Substitutions in a minibinder against a YkgJ family cysteine cluster protein

Target, a YkgJ family cysteine cluster protein from a Nitrospinota bacterium: MPGSKADSRKRSKPKKGKSNLRVWKTPEQRRLEREAPQVIPMYKTNRERHLDEIQRWMDENLPPPDTPEWEALCTGCGKCCYDKVWEGDRLLLLTSACPYLEVETNRCRVYPERFEIEPMCLPIGPEIIEMGGLPEDCPYVENFPGYRGPKVVDKSLDEM

Starting binder: RRRKLRELLRVQFRFMEILIRNPELPSDEFLRALKGGSSSIDSMKEVYKYMKEFVKELEEKGGPKGRRLAKELEDILKEFEKALKEAEQ

A model of the two together, with the target as the first chain:
């Protein structure tokens, strides 16, 4: 369970400049801004607000990510290191594991480098919670209101 | 087949990681479309189509930041196209 045992600091998100109108806008958004009152510089996108809500829940309900208490939450179940594919707006959790997971021990054999070498390995943070990438019984999310985890299916990646 | 589908998933996640890291982009509809196509080689062809449409829209309507991100995403698109061709063999 590589992502759950590590420091779950957000990956290098461009937090600075969030909701900044000068960062990126469609031509239509720029036209609307010229025609609307100047309240848009404080406006966040719906997705930014959702991620902020998740982060706020984590701050209030979980230990800080760089602490022993954070690491202690992980049960070592290994589920988050199993293959996931999208089906509609939900992930499926497959029976085939990440190549780097030692299934007998549930340890990742490339733990220090996992986020650099495996793109499907995301640190525990608002993004993986938003996408529903953690199993519903994972201690990091089990008490998050309305959380939907991946749908467990009895198929390996080869069978898809 | 599993190795090739996993390679496509890895490239798809690299594409999505850029979207994840730039939450100010209006990407909700594209994220849903990308998710809709991920479970097979055939559905990955639809994902590729949506990736191309998103990059084009980002380049045309995204301003200077959008154009920079579109160039980064084009390299990922080339990798995805290559992985798709290899998976179809």
């Amino acid at each position: 369970m590589p992502g759950s045992k590590a420091d779950s600091r957000k990956r290098s998100k461009p937090k600075k400049g969030k909701s900044n109108l000068r960062v990126w806008k469609t031509p239509e958004q720029r036209r609307l801004e010229r025609e609307a009152p100047q309240v848009i510089p404080m406006y966040k996108t719906n997705r930014e607000r959702h991620l902020d809500e998740i982060q706020r829940w984590m701050d209030e309900n979980l230990p800080p990510p760089d602490t022993p208490e954070w690491e202690a939450l992980c049960t070592g179940c290994g589920k988050c290191c199993y293959d996931k594919v999208w089906e509609g707006d939900r992930l499926l959790l497959l029976t085939s594991a990440c190549p780097y997971l030692e299934v007998e021990t549930n340890r990742c054999r490339v733990y220090p480098e996992r986020f650099e070498i495996e793109p499907m390995c995301l640190p525990i943070g608002p993004e993986i919670i938003e996408m529903g990438g953690l199993p519903e019984d994972c201690p990091y999310v089990e008490n998050f209101p309305g959380y939907r985890g991946p749908k467990v299916v009895d198929k390996s990646l080869d069978e898809m | 087949r599993r190795r090739k589908l996993r390679e496509l998933l890895r490239v798809q996640f690299r594409f999505m990681e850029i979207l994840i890291r730039n939450p100010e982009l209006p990407s909700d509809e594209f994220l849903r479309a990308l998710k809709g196509g991920s479970s097979s080689i055939d559905s990955m062809k639809e994902v590729y189509k949506y990736m191309k449409e998103f990059v084009k829209e980002l380049e045309e309507k995204g301003g200077p930041k959008g154009r920079r991100l579109a160039k980064e995403l084009e390299d990922i698109l080339k990798e995805f196209e290559k992985a798709l061709k290899e998976a179809e063999q």

All structures and outcomes below were computed, and none was checked by experiment.

Round 1 tested P23R, and predicted affinity was far lower. In the loop after the binder's first helix, P23 had rested against target E48 and L51, with a backbone hydrogen bond to target T45. The arginine variant could not be placed reliably. Despite the nearby acid, a long, flexible side chain may have been a poor replacement for a ring that stiffened the loop.

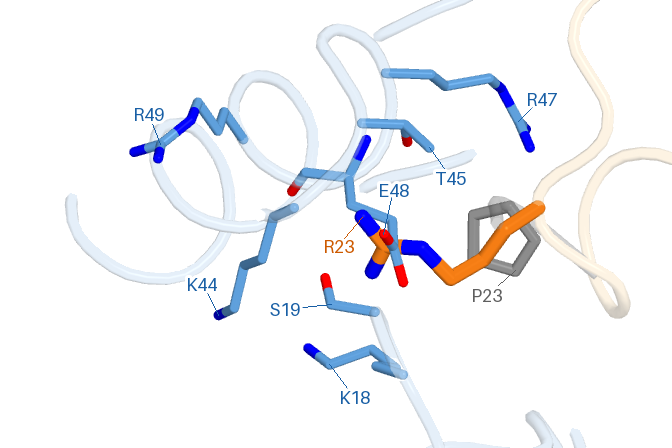
P23R overlaid on the parent's pose near target T45, R47 and E48, with the old side chain gray, the new one orange and target residues blue. The close-ups each come from a single predicted structure, whose polar contacts are dashed; some don't hold up in repeat predictions, and the text doesn't count them.

Round 2 combined L5I, E17D and L25Q, which came out far behind in the prediction. Binder L5 in the first helix had touched target L157, loop residue L25 had lain against target W24, and E17 had no consistent partner. No dependable binding mode emerged. Reshaping one hydrophobic contact and making another polar could both have hurt, but the effects were not separable.

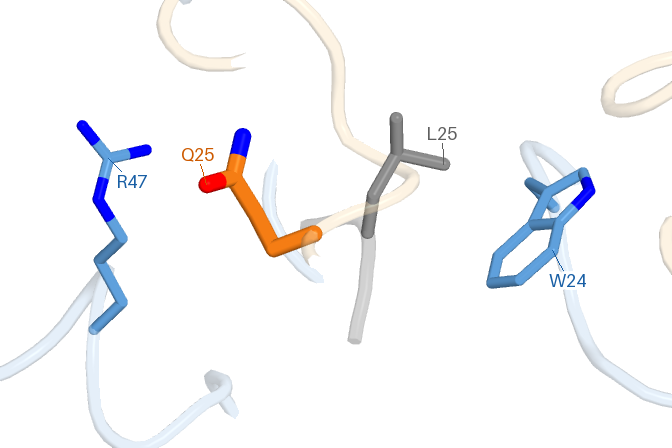
L25Q overlaid on the parent's pose beside target W24 and R47.

In round 3, L9V gave a much higher predicted affinity. This first-helix position kept its contact with target V85 and exchanged target L157 for M120. The binder shifted, so that its F13 reached target K84, its E17 reached target L122, and its R10 hydrogen-bonded to the backbone of target I117. The shorter hydrophobic side chain probably let the helix settle into a better fit. This variant became the parent sequence.

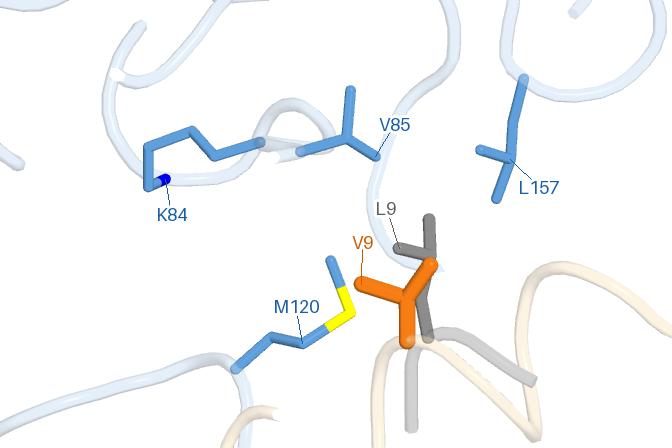
L9V among target K84, V85, M120 and L157.

Round 4 brought E29N, R32D and K35Y into the second helix, and predicted affinity fell. Binder E29 had formed a salt bridge with target K18 and R32 had touched target K10, whereas neither replacement held a contact. Y35 lay against target W86, G88 and D89 but could not keep the lysine's salt bridge to D89. The lost charge pairs may have outweighed the added aromatic surface.

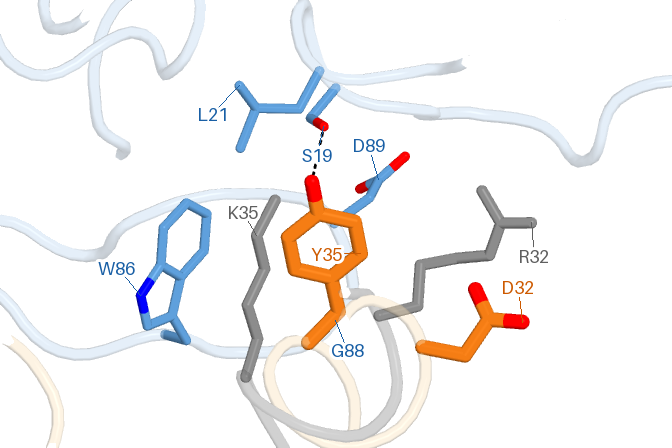
K35Y and R32D with target L21, W86, G88 and D89, the old binder overlaid on the new pose.

With Q12I, R32D and E57Y, round 5 finished well behind the parent sequence in the prediction. Binder position 12 only grazed target W86 before and after, and D32 again lost target K10. In the third helix, E57 had hydrogen-bonded to target S19 and N20, while the tyrosine found no steady partner. The binder also moved, giving up contacts with target K84, E118 and L122, so no single cause stood out.

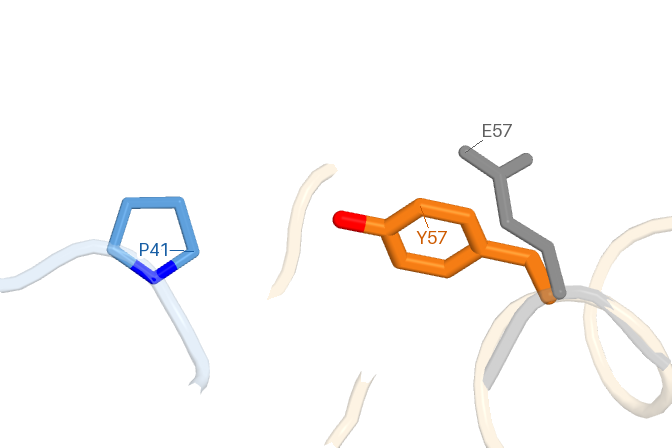
E57Y and target P41, with the old binder overlaid on the new pose.

Round 6 tried P23A, R32E and E57S, and the prediction showed a large drop in affinity. The substitutions removed the binder's proline from target R47, E48 and L51, reversed the charge near target K10, and shortened the side chain that had reached target S19 and N20. The complex was too uncertain to read new contacts from. The result agreed with a need for P23, without isolating it.

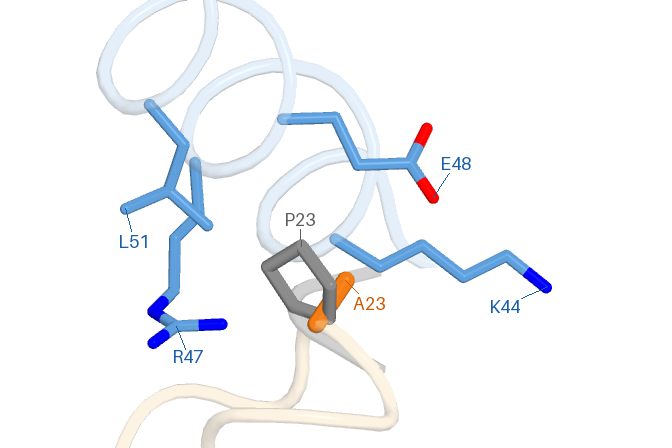
P23A near target K44, R47, E48 and L51.

L5Y, E17P and E57D followed in round 7 and came out far behind in the prediction. Binder Y5 lost target L157 and only brushed target M160, P17 touched target M120 instead of L122, and D57 no longer reached target S19, N20 or L21. Proline lacks the backbone hydrogen a helix needs, so it may have distorted the first helix, where R6 and R10 also lost contacts.

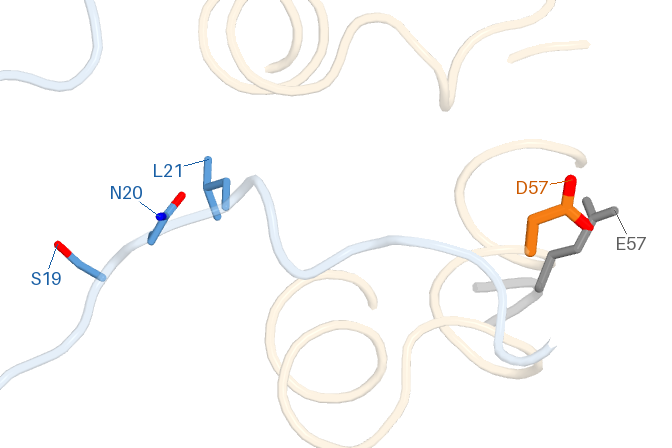
E57D beside target S19, N20 and L21.

For round 8, with R6Y, R14I and E57S, predicted affinity was again much lower. Binder R6 had formed a salt bridge with target D83 while lying along target P99 and L157, and R14 had touched target P119. The variant had no trustworthy placement. Tyrosine could not supply the charge that D83 paired with, a plausible cost alongside the other two substitutions.

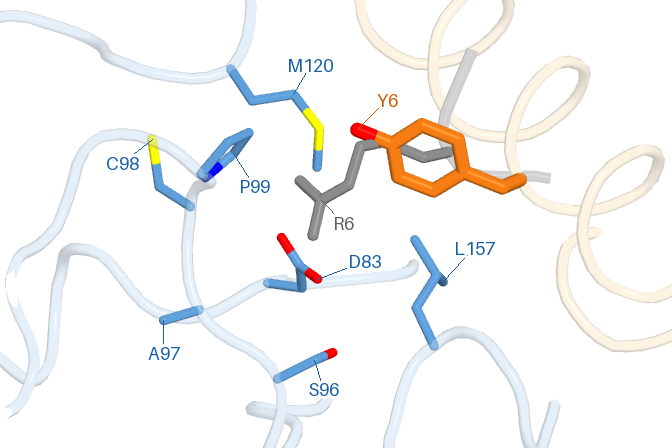
R6Y near target D83, P99, M120 and L157.

Round 9 made the single substitution E24M, which lowered predicted affinity sharply. Binder E24 had sat in the loop close to the like charge of target E48, so removing the acid might have seemed helpful. But methionine found no lasting contact, and in the shifted pose binder P23 lost target E48 and L51 while S27 lost target N20. The glutamate may have helped position the loop indirectly.

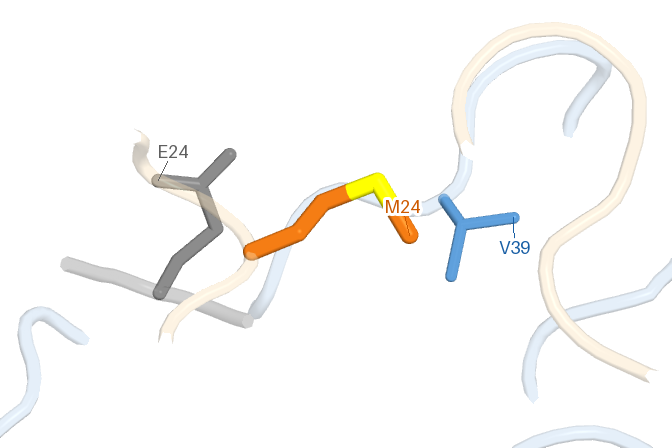
E24M and target V39, with the old binder overlaid on the new pose.

Q12M, alone in round 10, came out far behind in the prediction. Like glutamine, methionine at this first-helix position made only glancing contact with target W86. The binder shifted, however, and its V9, F13 and E17 lost target V85, K84 and L122, respectively. The local contacts did not explain this, though the result echoed the isoleucine variant in round 5.

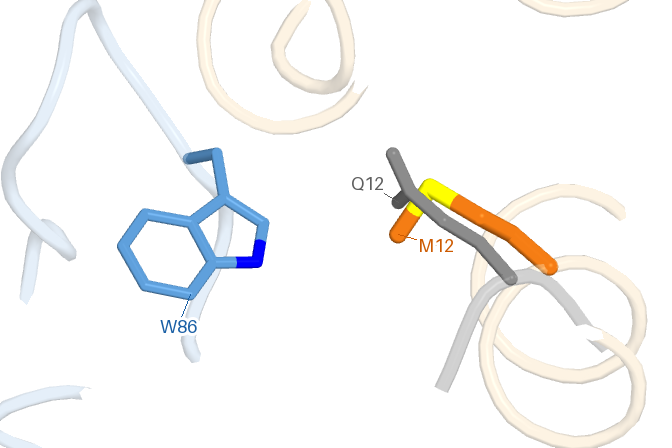
Q12M next to target W86.

Round 11 introduced E24L, P26D and K35R, and predicted affinity was lower. Binder L24 and D26 made backbone hydrogen bonds with target R22 and N20, but binder L25 and S27 lost theirs to the same residues, so the loop largely traded bonds. R35 kept target W86 and the salt bridge to D89 while approaching the positive target R47. That repulsion, or the loss of target L51 by binder P23, may have contributed.

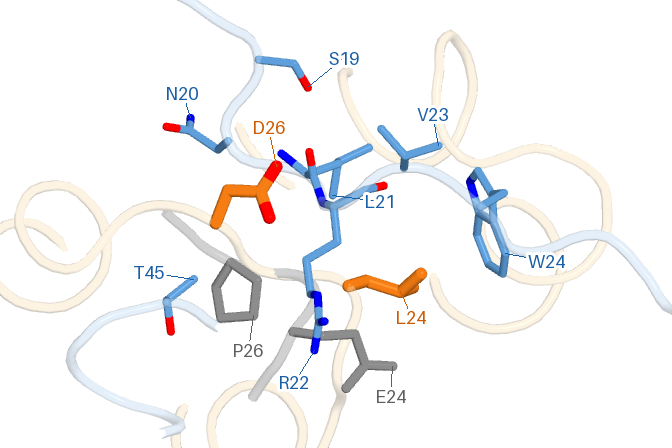
P26D and E24L along target N20, L21, R22, V23 and W24.

In round 12, F13M, R32Q and E46W left the design far behind in the prediction. Binder F13 had rested on target K84 and M120, R32 had touched target K10, and E46 in the third helix had no regular partner. The variant could not be docked with any certainty. Losing the rigid aromatic ring was a plausible cause, although it was not tested alone.

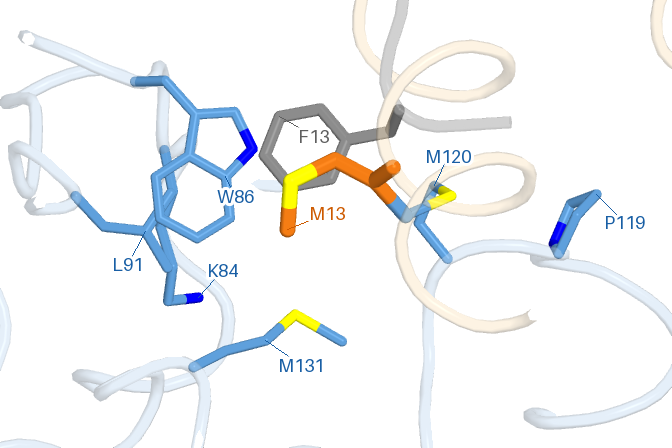
F13M among target K84, W86, L91, M120 and M131.

Round 13 tested E17Y, E57A and G66A, and predicted affinity rose. Binder Y17 kept target L122 and extended to E127 and M131, while in the shifted pose binder F13 gained target L122 and I128. A57 gave up the hydrogen bonds to target S19 and N20 and touched target V23, so those bonds were dispensable here. A66 made no steady contact but may have stabilized the fourth helix. Broader hydrophobic contact could explain the gain, though no one substitution could be credited. All three entered the parent sequence.

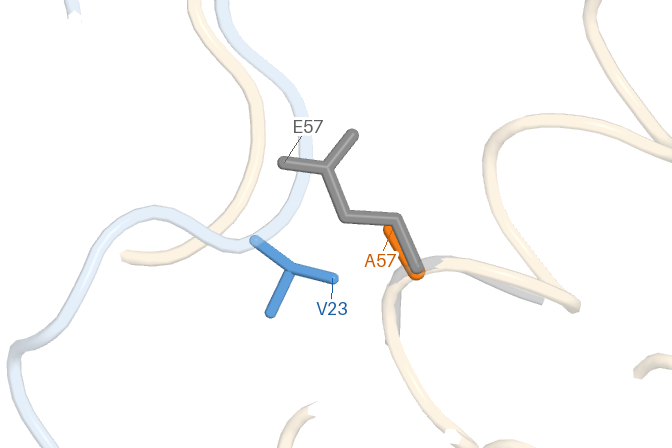
E57A near target V23, with the old binder overlaid on the new pose.

R1L, R6D and F13T made up round 14, where predicted affinity was far lower. Binder R1 had no stable contact, but R6 had paired with target D83, and F13 had sat among target L91, M120, L122, I128 and M131. No credible pose was found. Aspartate would be expected to repel D83, and the small, polar threonine would cover little of that hydrophobic patch.

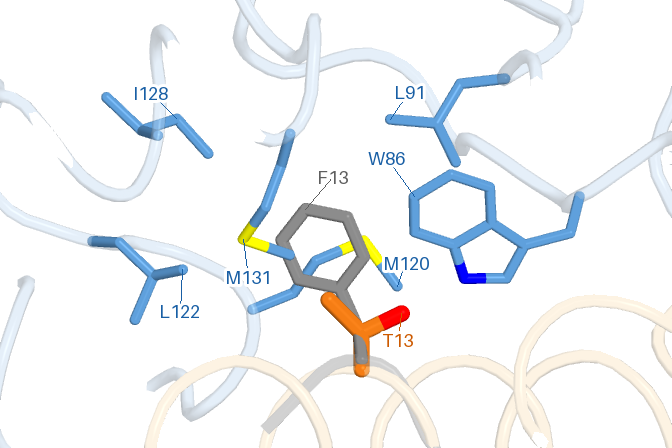
F13T overlaid on the parent's pose among target L91, M120, L122, I128 and M131.

Round 15, with I20L, L31Y and G63D, came out ahead in the prediction. Late in the first helix, binder L20 kept target E127, E130 and M131 and exchanged target L51 for R47. Y31 in the second helix stayed against target R47, where an aromatic ring could suit the flat, charged end of arginine. Loop residue D63 had no steady contact. As the pose adjusted, binder E24 gained a backbone hydrogen bond to target R22 and F54 reached target L21. The three substitutions were carried forward together, their separate shares unknown.

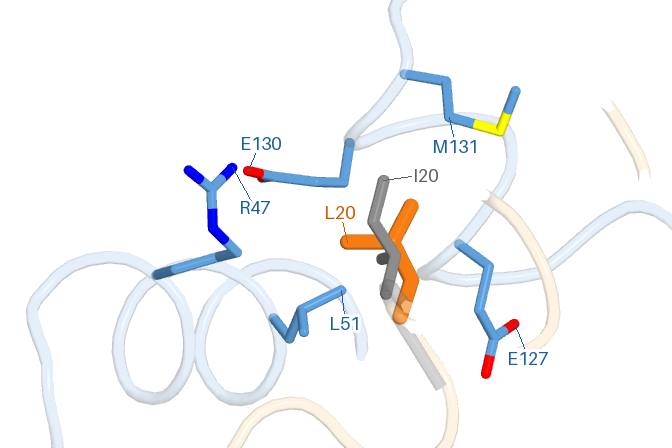
I20L among target R47, L51, E127, E130 and M131.

In round 16, L5K, Q12H and F30T left predicted affinity about the same. Binder K5 still lay against target L157 and added a hydrogen bond to the backbone of target M160. H12 kept target W86, while T30 lost the phenylalanine's contact with target N20. Binder M16 also came away from target W86 and M131. Gains and losses may have cancelled, and the parent sequence was kept.

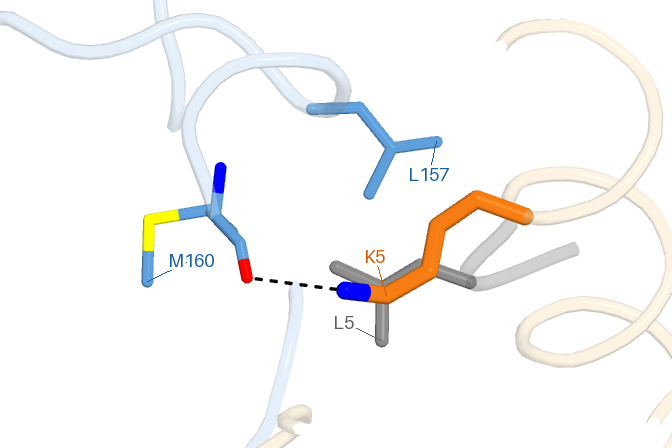
L5K beside target L157 and M160.

Round 17 tried R21Q, which came out level with the parent sequence in the prediction. At the end of the binder's first helix, both side chains lay against target E127 without a salt bridge, suggesting that the positive charge added little. The substitution was not adopted.

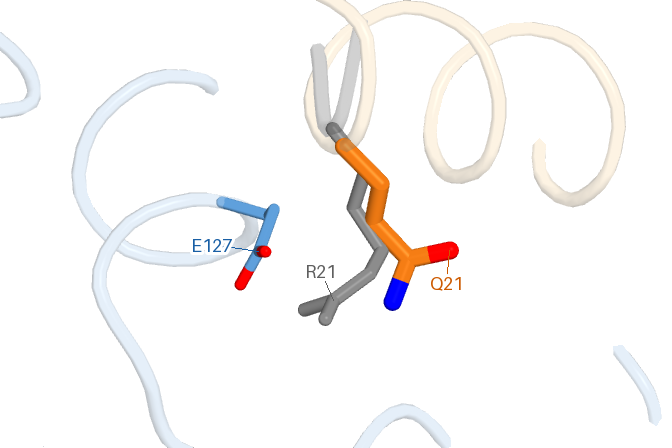
R21Q next to target E127.

The best design was that of round 15, carrying L9V, E17Y, I20L, L31Y, E57A, G63D and G66A. Its predicted affinity was far higher than that of the starting binder, and its interface was modelled with confidence.

Final binder: RRRKLRELVRVQFRFMYILLRNPELPSDEFYRALKGGSSSIDSMKEVYKYMKEFVKALEEKGDPKARRLAKELEDILKEFEKALKEAEQ

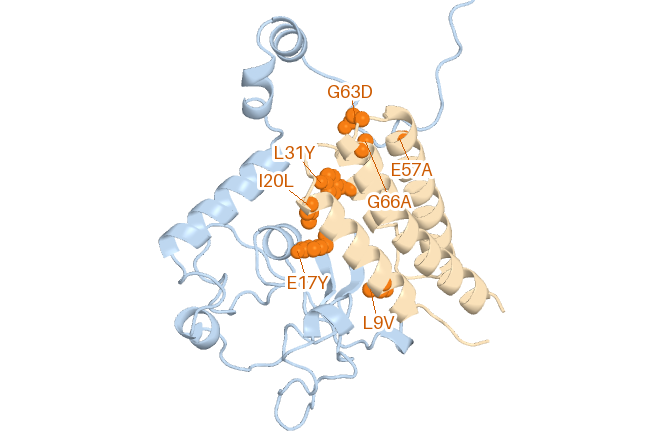
The final complex, with the target pale blue, the binder pale orange and the side chains that differ from the start as orange spheres.

The predictions favored a binder whose first helix laid hydrophobic side chains across target V85, L91, M120, L122 and M131. That meant a compact valine at binder position 9, the only gain traced to a single substitution, and phenylalanine at 13. The best design also had M16 against target W86 and M131, Y17 against target L122 and E127, and L20 and Y31 against target R47. Around this core, the predictions favored keeping positive charges at binder R6, R10 and K35, opposite target D83, E118 and D89, although that evidence came from contacts and combined substitutions.

They also favored a loop that kept binder P23 against target E48 and L51, retained E24 despite the nearby like charge, and made backbone hydrogen bonds to target N20 and R22. Binder position 12 fared best with a polar side chain, position 21 accepted glutamine, and position 57 could be as small as alanine. The clearest substitutions to avoid were P23R, E24M and Q12M, each of which alone lowered predicted affinity greatly. Less directly, the predictions argued against proline within the first helix and against giving up the charge of binder R6 or the ring of F13.